# Minibinder edits against DNA polymerase III subunit beta

The target is DNA polymerase III subunit beta from Pontiella desulfatans.

Target sequence: MNSMIELNNNKHTKPDFTGLKSVLACTSKDPTRHVLSKVLIETDGDDGITITATDGRRMRSDRFNLEAEPGLYDIKVNSAKAIFLTRCQEELTFPSYRQVIPNHTDDAAYTLNGNGKQFVLRACAGLGCWVDPKLVQLGDDEAVTLHIQKIDPKRSPVLVTNETTTLVVMPMMLDHYWIQQLEAIQQERMLQAMKEKEERIAA

Starting binder sequence: KKYFYYYEFDYDDLDEEGKKELKEFREKFLEELKEIVKEDEDIETMMEKVVKLARELYRFLFKLFGLSPDDGDFFFLVFFAFE

All structures and binding effects described here are predicted by computation, and none has been measured in the laboratory.

## Helix and loop contacts across the interface

Trial 1 introduces Y58F+F80L, and predicted binding is greatly reduced, so the starting design stays. In that design, binder Tyr58 in helix 2 rests against target Met173. Binder Phe80, in the C-terminal loop, lies against target Gly56, Arg57, Val100 and Met170 and forms a backbone hydrogen bond with Gly56. The edits remove a hydroxyl and an aromatic ring, but the variant has no reliable pose from which to judge either change.

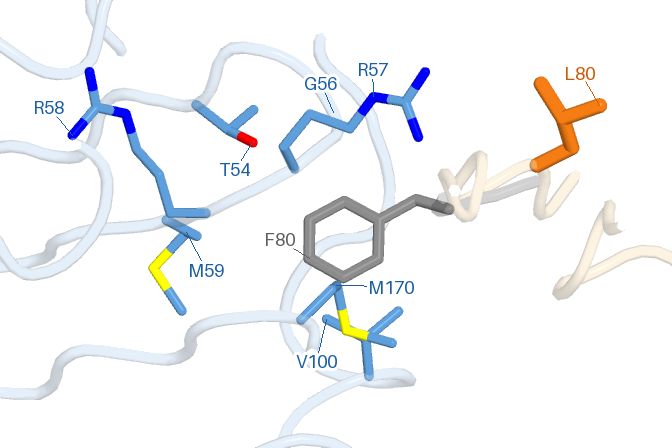
F80L near target Gly56, Arg57, Val100 and Met170, with the variant overlaid on the earlier pose, the old side chain gray, the new one orange and target residues blue. Only one of the repeated predictions is pictured each time, with dashes for its possible hydrogen bonds; the text counts only contacts that most of the models share.

In trial 2, E44L is expected to reduce affinity and is not kept. Binder Glu44, in helix 2, forms a salt bridge with target Lys117 and a hydrogen bond with Gln118, besides touching Leu121 and Pro133. Leucine can make neither polar interaction, which probably explains the loss, although the variant's placement is uncertain.

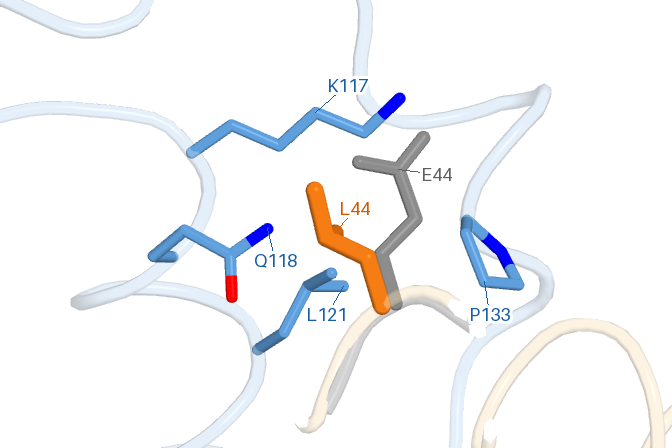
E44L beside target Lys117, Gln118, Leu121 and Pro133, overlaid on the earlier pose.

With L33I+F80E in trial 3, computed binding goes down, and the pair is dropped. Binder Leu33, in helix 1, normally meets target Trp178 and Leu182. Isoleucine brings a branch closer to the helix backbone, while Glu80 puts a charge where a ring lay against target Val100 and Met170. Either could be unfavorable, and no dependable pose emerges to distinguish them.

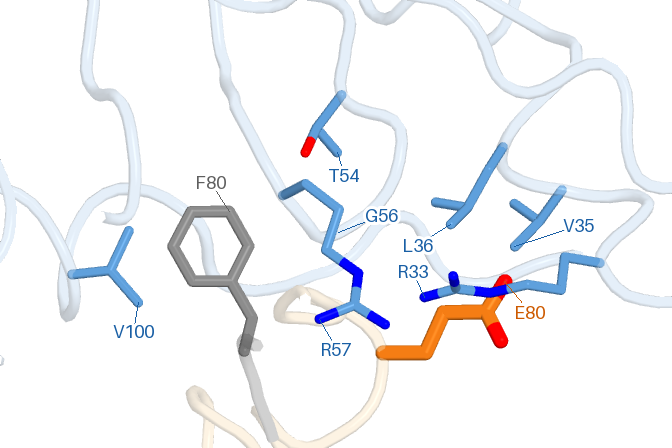
F80E near target Gly56, Arg57 and Val100, overlaid on the earlier pose.

Trial 4 tests E8K+L30M, which reduces predicted binding and is set aside. Binder Glu8, in the N-terminal loop, pairs with target Arg155, and lysine would turn that attraction into repulsion. Met30 replaces a helix 1 leucine that touches target Gln181. The charge reversal is a plausible cause, but the edits are not separated and the pose is unresolved.

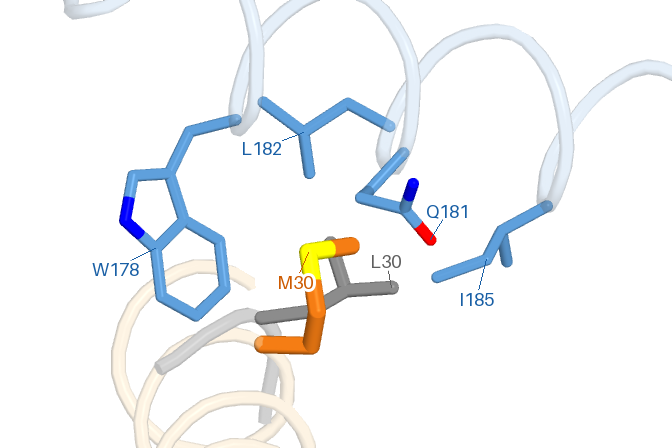
L30M with target Trp178, Gln181, Leu182 and Ile185.

## The binder's terminal loops

For F4L+L77K in trial 5, computed binding goes down, leaving the starting design in place. Binder Phe4 covers target Val100, Pro157 and Met170, whereas Leu4 only grazes Arg155 and Met170. Binder Leu77 contacts target Met172 and Arg57, with a backbone hydrogen bond to the arginine. Lys77 loses that bond and the methionine contact, and brings a positive charge close to Arg57. Both changes could contribute.

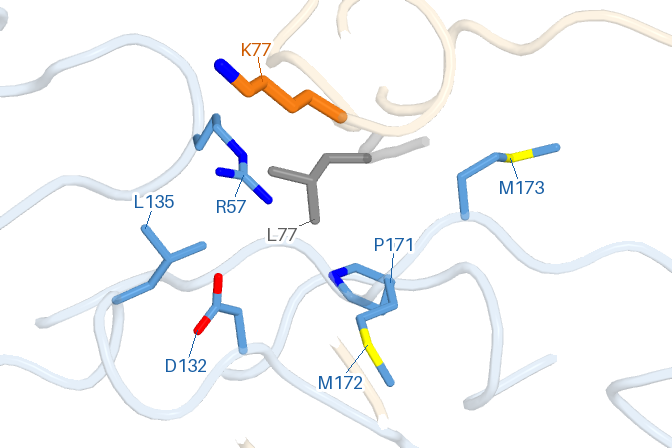
L77K among target Arg57, Asp132, Pro171, Met172 and Met173.

Trial 6 makes F4L alone, and predicted binding is reduced, so it is not retained. The edit is therefore sufficient for a loss without L77K. Leucine may cover the nonpolar target patch less well than the ring in this starting pose, but the variant cannot be placed with enough certainty to confirm it.

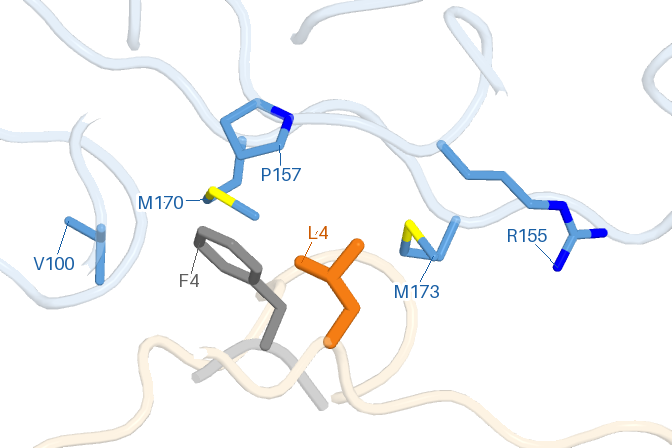
F4L with target Val100, Arg155, Pro157, Met170 and Met173.

L77F, in trial 7, is expected to reduce affinity and is discarded. Binder Phe77 still lies against target Arg57, but the backbone hydrogen bond and the Met172 contact disappear, as they do with lysine. Farther away, binder Arg26 loses its salt bridge with target Asp175. Leucine's shape may suit this loop arrangement better than either replacement does.

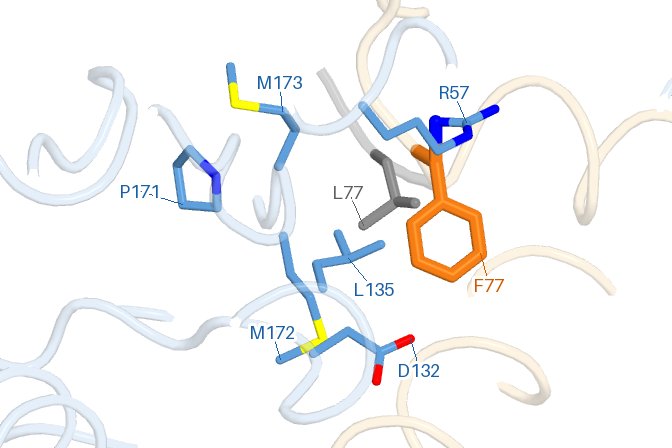
L77F near target Arg57, Pro171, Met172 and Met173.

## Helix 2 and the C-terminal loop

Trial 8 combines A54T+Y58N, and computed binding goes down sharply, so neither is kept. Binder Ala54 makes only marginal contact with target Met172 and Leu174, and binder Tyr58 rests on target Met173. The edits put small polar groups beside this nonpolar stretch and remove a large ring. That mismatch is a reasonable inference, though there is no trustworthy pose to support it.

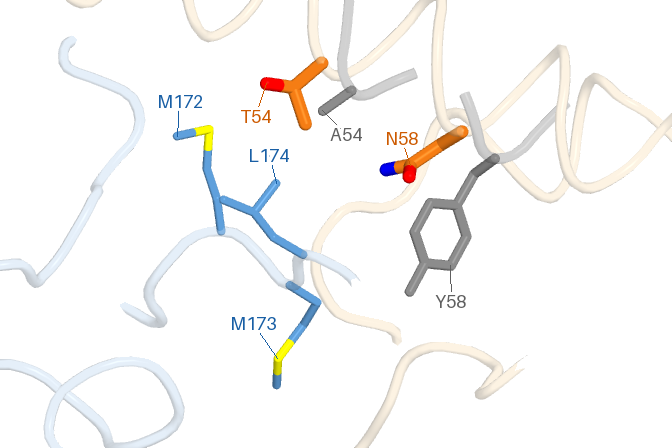
A54T and Y58N beside target Met172, Met173 and Leu174.

In trial 9, E48G reduces predicted binding and is dropped. Binder Glu48 leans on target Pro133, which glycine scarcely reaches. The salt bridge between binder Arg26 and target Asp175 also goes, although binder Met47 and Val50 gain nonpolar contacts. The contacts give a mixed picture, and glycine's tendency to loosen a helix may matter here.

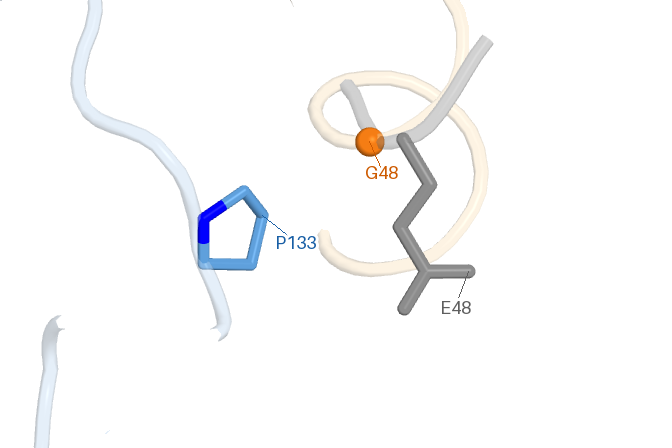
E48G next to target Pro133.

The edits in trial 10 are D42P+F76I, which are expected to reduce affinity and are not adopted. Binder Asp42, just before helix 2, brushes target Gln118, while Pro42 has no lasting contact. Binder Ile76 meets target Arg57 and Met172 but lacks the backbone hydrogen bond that Phe76 makes with Met173. Binder Val78 loses its backbone bond to target Pro171 too, suggesting that one or both edits disturb the loop's alignment.

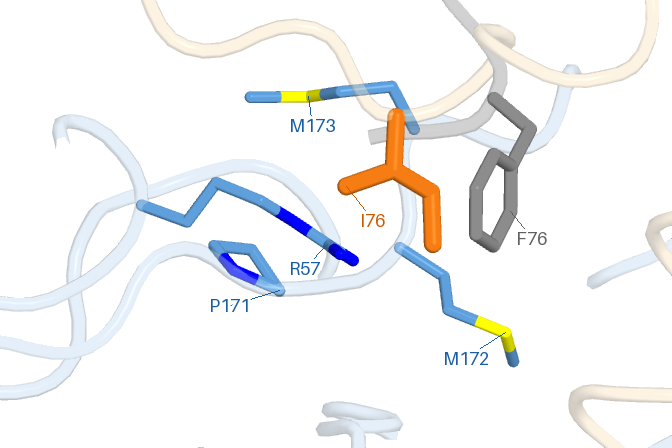
F76I with target Arg57, Pro171, Met172 and Met173.

Trial 11 introduces A54L, and predicted binding is improved, making this the best design so far. Where alanine hardly reached the target, binder Leu54 sits against target Trp130, Met172 and Leu174. The larger nonpolar side chain appears to fill a hydrophobic space beside helix 2.

The pose also shifts. Binder Phe4 gives up target Val100 and gains Met173, and binder Glu8 and Tyr11 settle against target Asp175. The salt bridge from binder Arg26 to Asp175 is lost, so it is evidently not required for a favorable prediction.

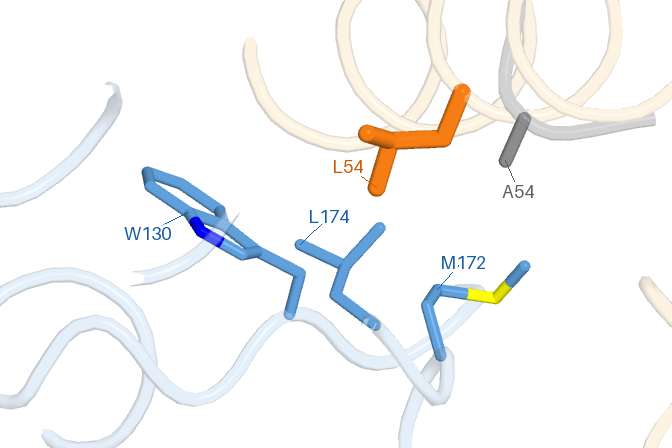
A54L among target Trp130, Met172 and Leu174.

With E48S+F76N added to the Leu54 design in trial 12, computed binding goes up, and both edits are carried forward. Binder Ser48 has less contact with target Pro133 than glutamate did, and binder Asn76 touches target Met172 just as phenylalanine does in the shifted pose. These contacts do not explain the gain, and neither edit can be credited separately. They do show that close packing from position 48 is dispensable in this design.

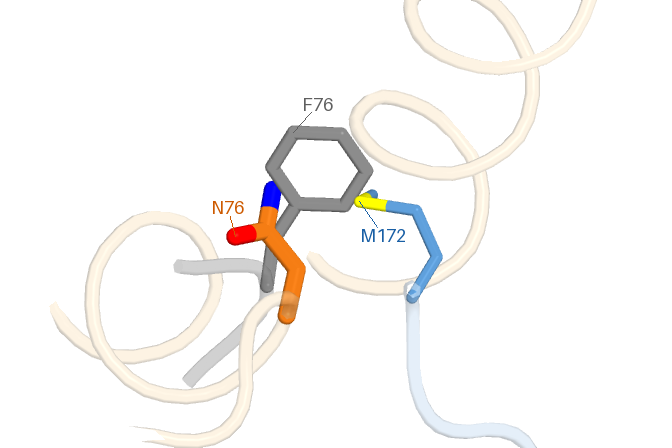
F76N beside target Met172.

In trial 13, M47L reduces predicted binding, and the trial 12 design remains the best design so far. Binder Met47 reaches from helix 2 to target Ala125, Trp130, Val131 and Pro133. Leucine keeps Trp130 and Pro133 and adds Leu121, but misses Ala125 and Val131. Binder Glu8, Phe9 and Arg26 also lose hydrogen bonds to the target's Asp175 to Tyr177 segment. Methionine's longer, unbranched chain probably fits this pocket better.

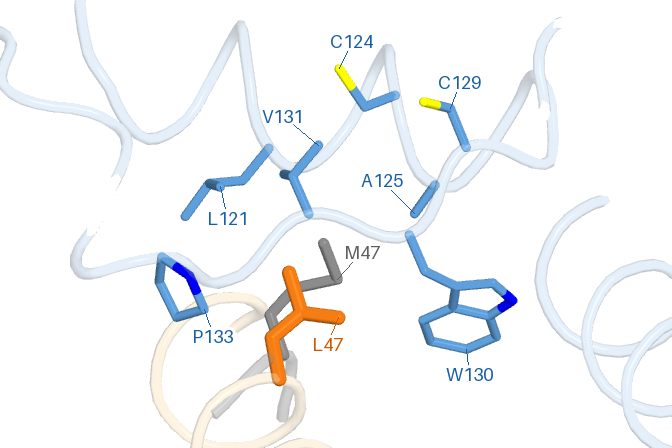
M47L with target Leu121, Ala125, Trp130, Val131 and Pro133.

Trial 14 makes V51T, for which computed binding goes down, and valine is retained. At this helix 2 position, both side chains touch target Asp132 and Met172. Threonine, however, exchanges a methyl for a hydroxyl that may be costly to bury. Neighboring binder Leu54 also loses its contact with target Trp130, consistent with a less snug hydrophobic cluster.

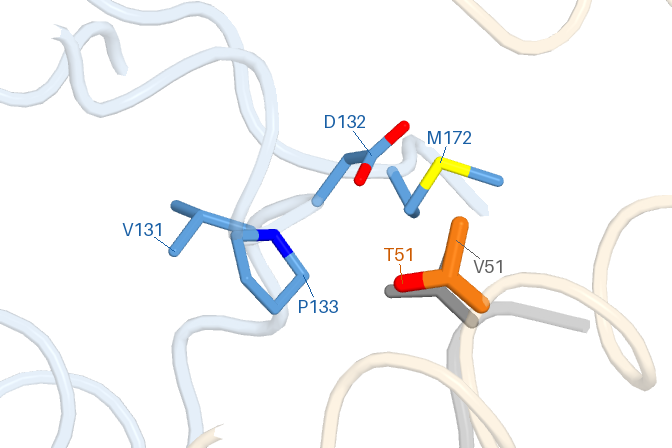
V51T near target Val131, Asp132, Pro133 and Met172.

M47L+V78S, in trial 15, is expected to reduce affinity and is not carried forward. Binder Leu47 again misses target Ala125 and Val131, and binder Leu54 parts from target Trp130. Binder position 78 only skims the target near Gly56, whether it holds valine or serine. Since M47L is unfavorable by itself, this trial says little about the serine.

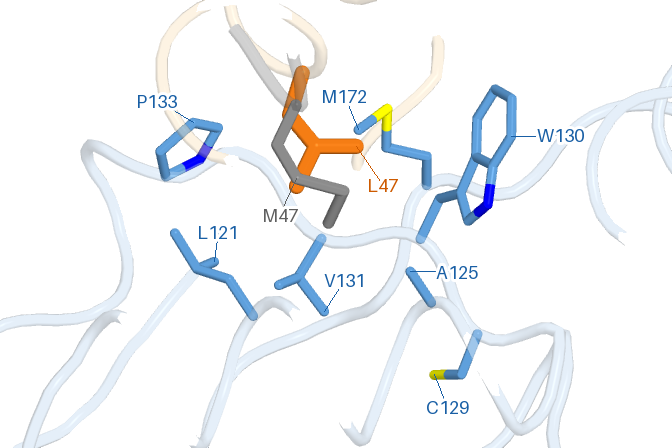
M47L among target Leu121, Ala125, Trp130, Val131, Pro133 and Met172.

## Contacts around target Gly56, Met170 and Trp178

Trial 16 applies Y58F+F80L to the trial 12 design, and predicted binding is improved, giving a new best design so far. Binder Phe58 gives up tyrosine's hydrogen bond to the backbone of target Met173, keeps the packing against Met173 and Leu174, and adds Met172. Binder Leu80 holds none of the broad contacts that Phe80 made around target Gly56, Val100 and Met170. Instead, binder Val78 takes over the backbone hydrogen bond with Gly56.

The gain cannot be assigned to either edit. The same pair greatly reduces predicted binding in trial 1, so its effect depends on the rest of the binder, possibly through the pose shift that accompanies Leu54.

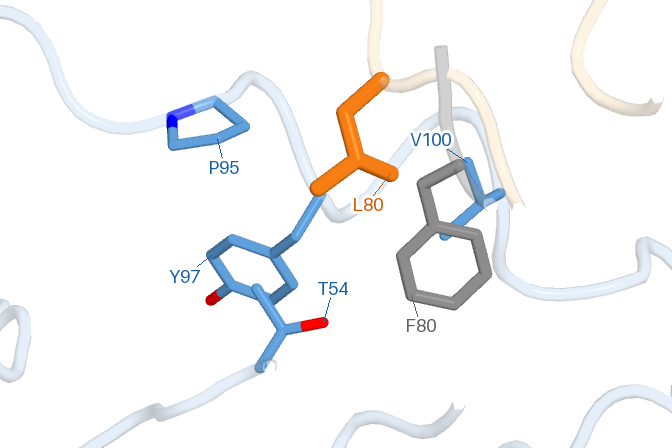
F80L near target Thr54, Pro95, Tyr97 and Val100, with the old binder overlaid on the new pose.

With F4D+V37I in trial 17, predicted binding is essentially unchanged, and the trial 16 design stays. Binder Asp4 abandons the contacts of Phe4 with target Pro157, Met170 and Met173, but binder Tyr5 moves onto both methionines. This may compensate, and suggests that the ring need not come from position 4. In helix 1, binder Ile37 only brushes target Ile185 and Arg189, without valine's backbone hydrogen bond to Arg189.

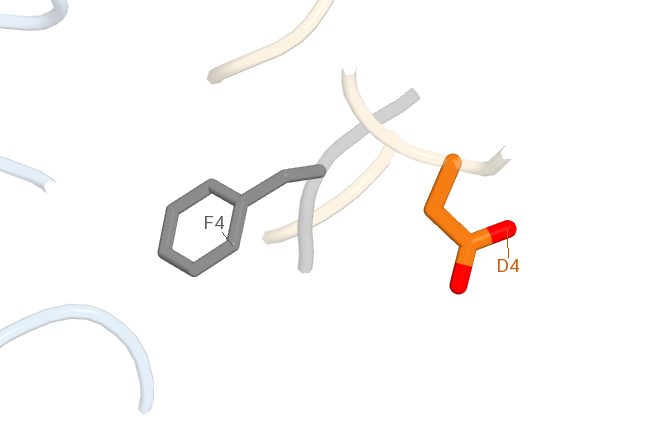
F4D, with the old binder overlaid on the new pose and no target residue near enough to be drawn.

Trial 18 tests L57S+V78S, and computed binding goes down steeply, so the pair is dropped. Binder Ser57, in helix 2, still touches target Trp178 and adds a hydrogen bond to it, but offers far less nonpolar surface than leucine. Binder Ser78 loses valine's backbone bond with target Gly56 and most of its contact with Met170. Binder Phe4 also leaves target Pro157 and Met170, and the salt bridge from binder Glu8 to target Arg155 breaks. Lost hydrophobic packing is a likely cause, though each edit's share is unknown.

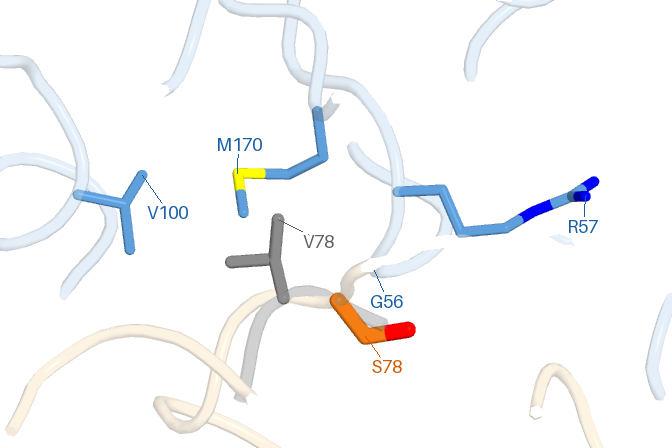
V78S with target Gly56, Arg57, Val100 and Met170.

## The resulting interface and the target's preferences

The best design overall comes from trial 16 and carries E48S+A54L+Y58F+F76N+F80L. Its predicted binding is greatly improved over the start, and its interface is modelled with confidence.

Final binder sequence: KKYFYYYEFDYDDLDEEGKKELKEFREKFLEELKEIVKEDEDIETMMSKVVKLLRELFRFLFKLFGLSPDDGDFFNLVFLAFE

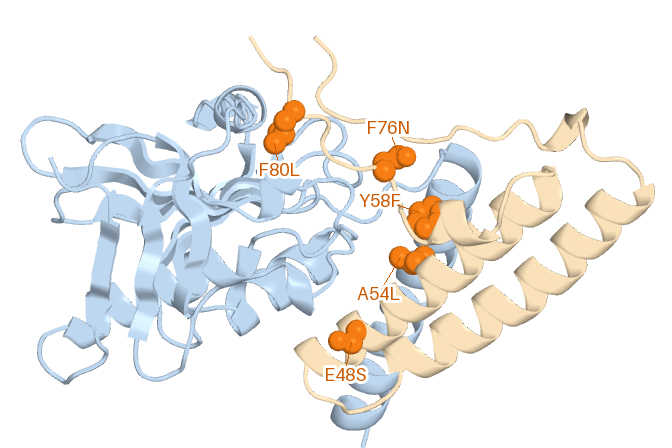
The final complex, with the target pale blue, the binder pale orange and side chains that differ from the start shown as orange spheres.

The predictions favor a nonpolar face on binder helix 2, set against target Trp130, Pro133 and Met172 to Leu174. Leucine at binder position 54 is the only improvement isolated to one edit. Around it, methionine is preferred to leucine at 47 and valine to threonine at 51, while Phe58 supplies a ring over the target methionines. Binder Phe29, Leu33, Leu57 and Leu61 extend the hydrophobic surface to target Trp178 and Leu182.

At the edges, the models favor binder Glu44 opposite target Lys117 and Gln118 and, less certainly, binder Glu8 opposite target Arg155. In the loops, the favored design has an aromatic side chain on target Met170 and Met173, and binder Val78 bonded through its backbone to target Gly56.

The predictions argue against glycine at binder position 48, against phenylalanine or probably lysine at 77, and against combinations that put small polar residues at 54 and 58 or at 57 and 78. Preferences at binder positions 4, 58 and 80 appear to depend on the surrounding sequence and pose, so they are best reassessed whenever the binder shifts.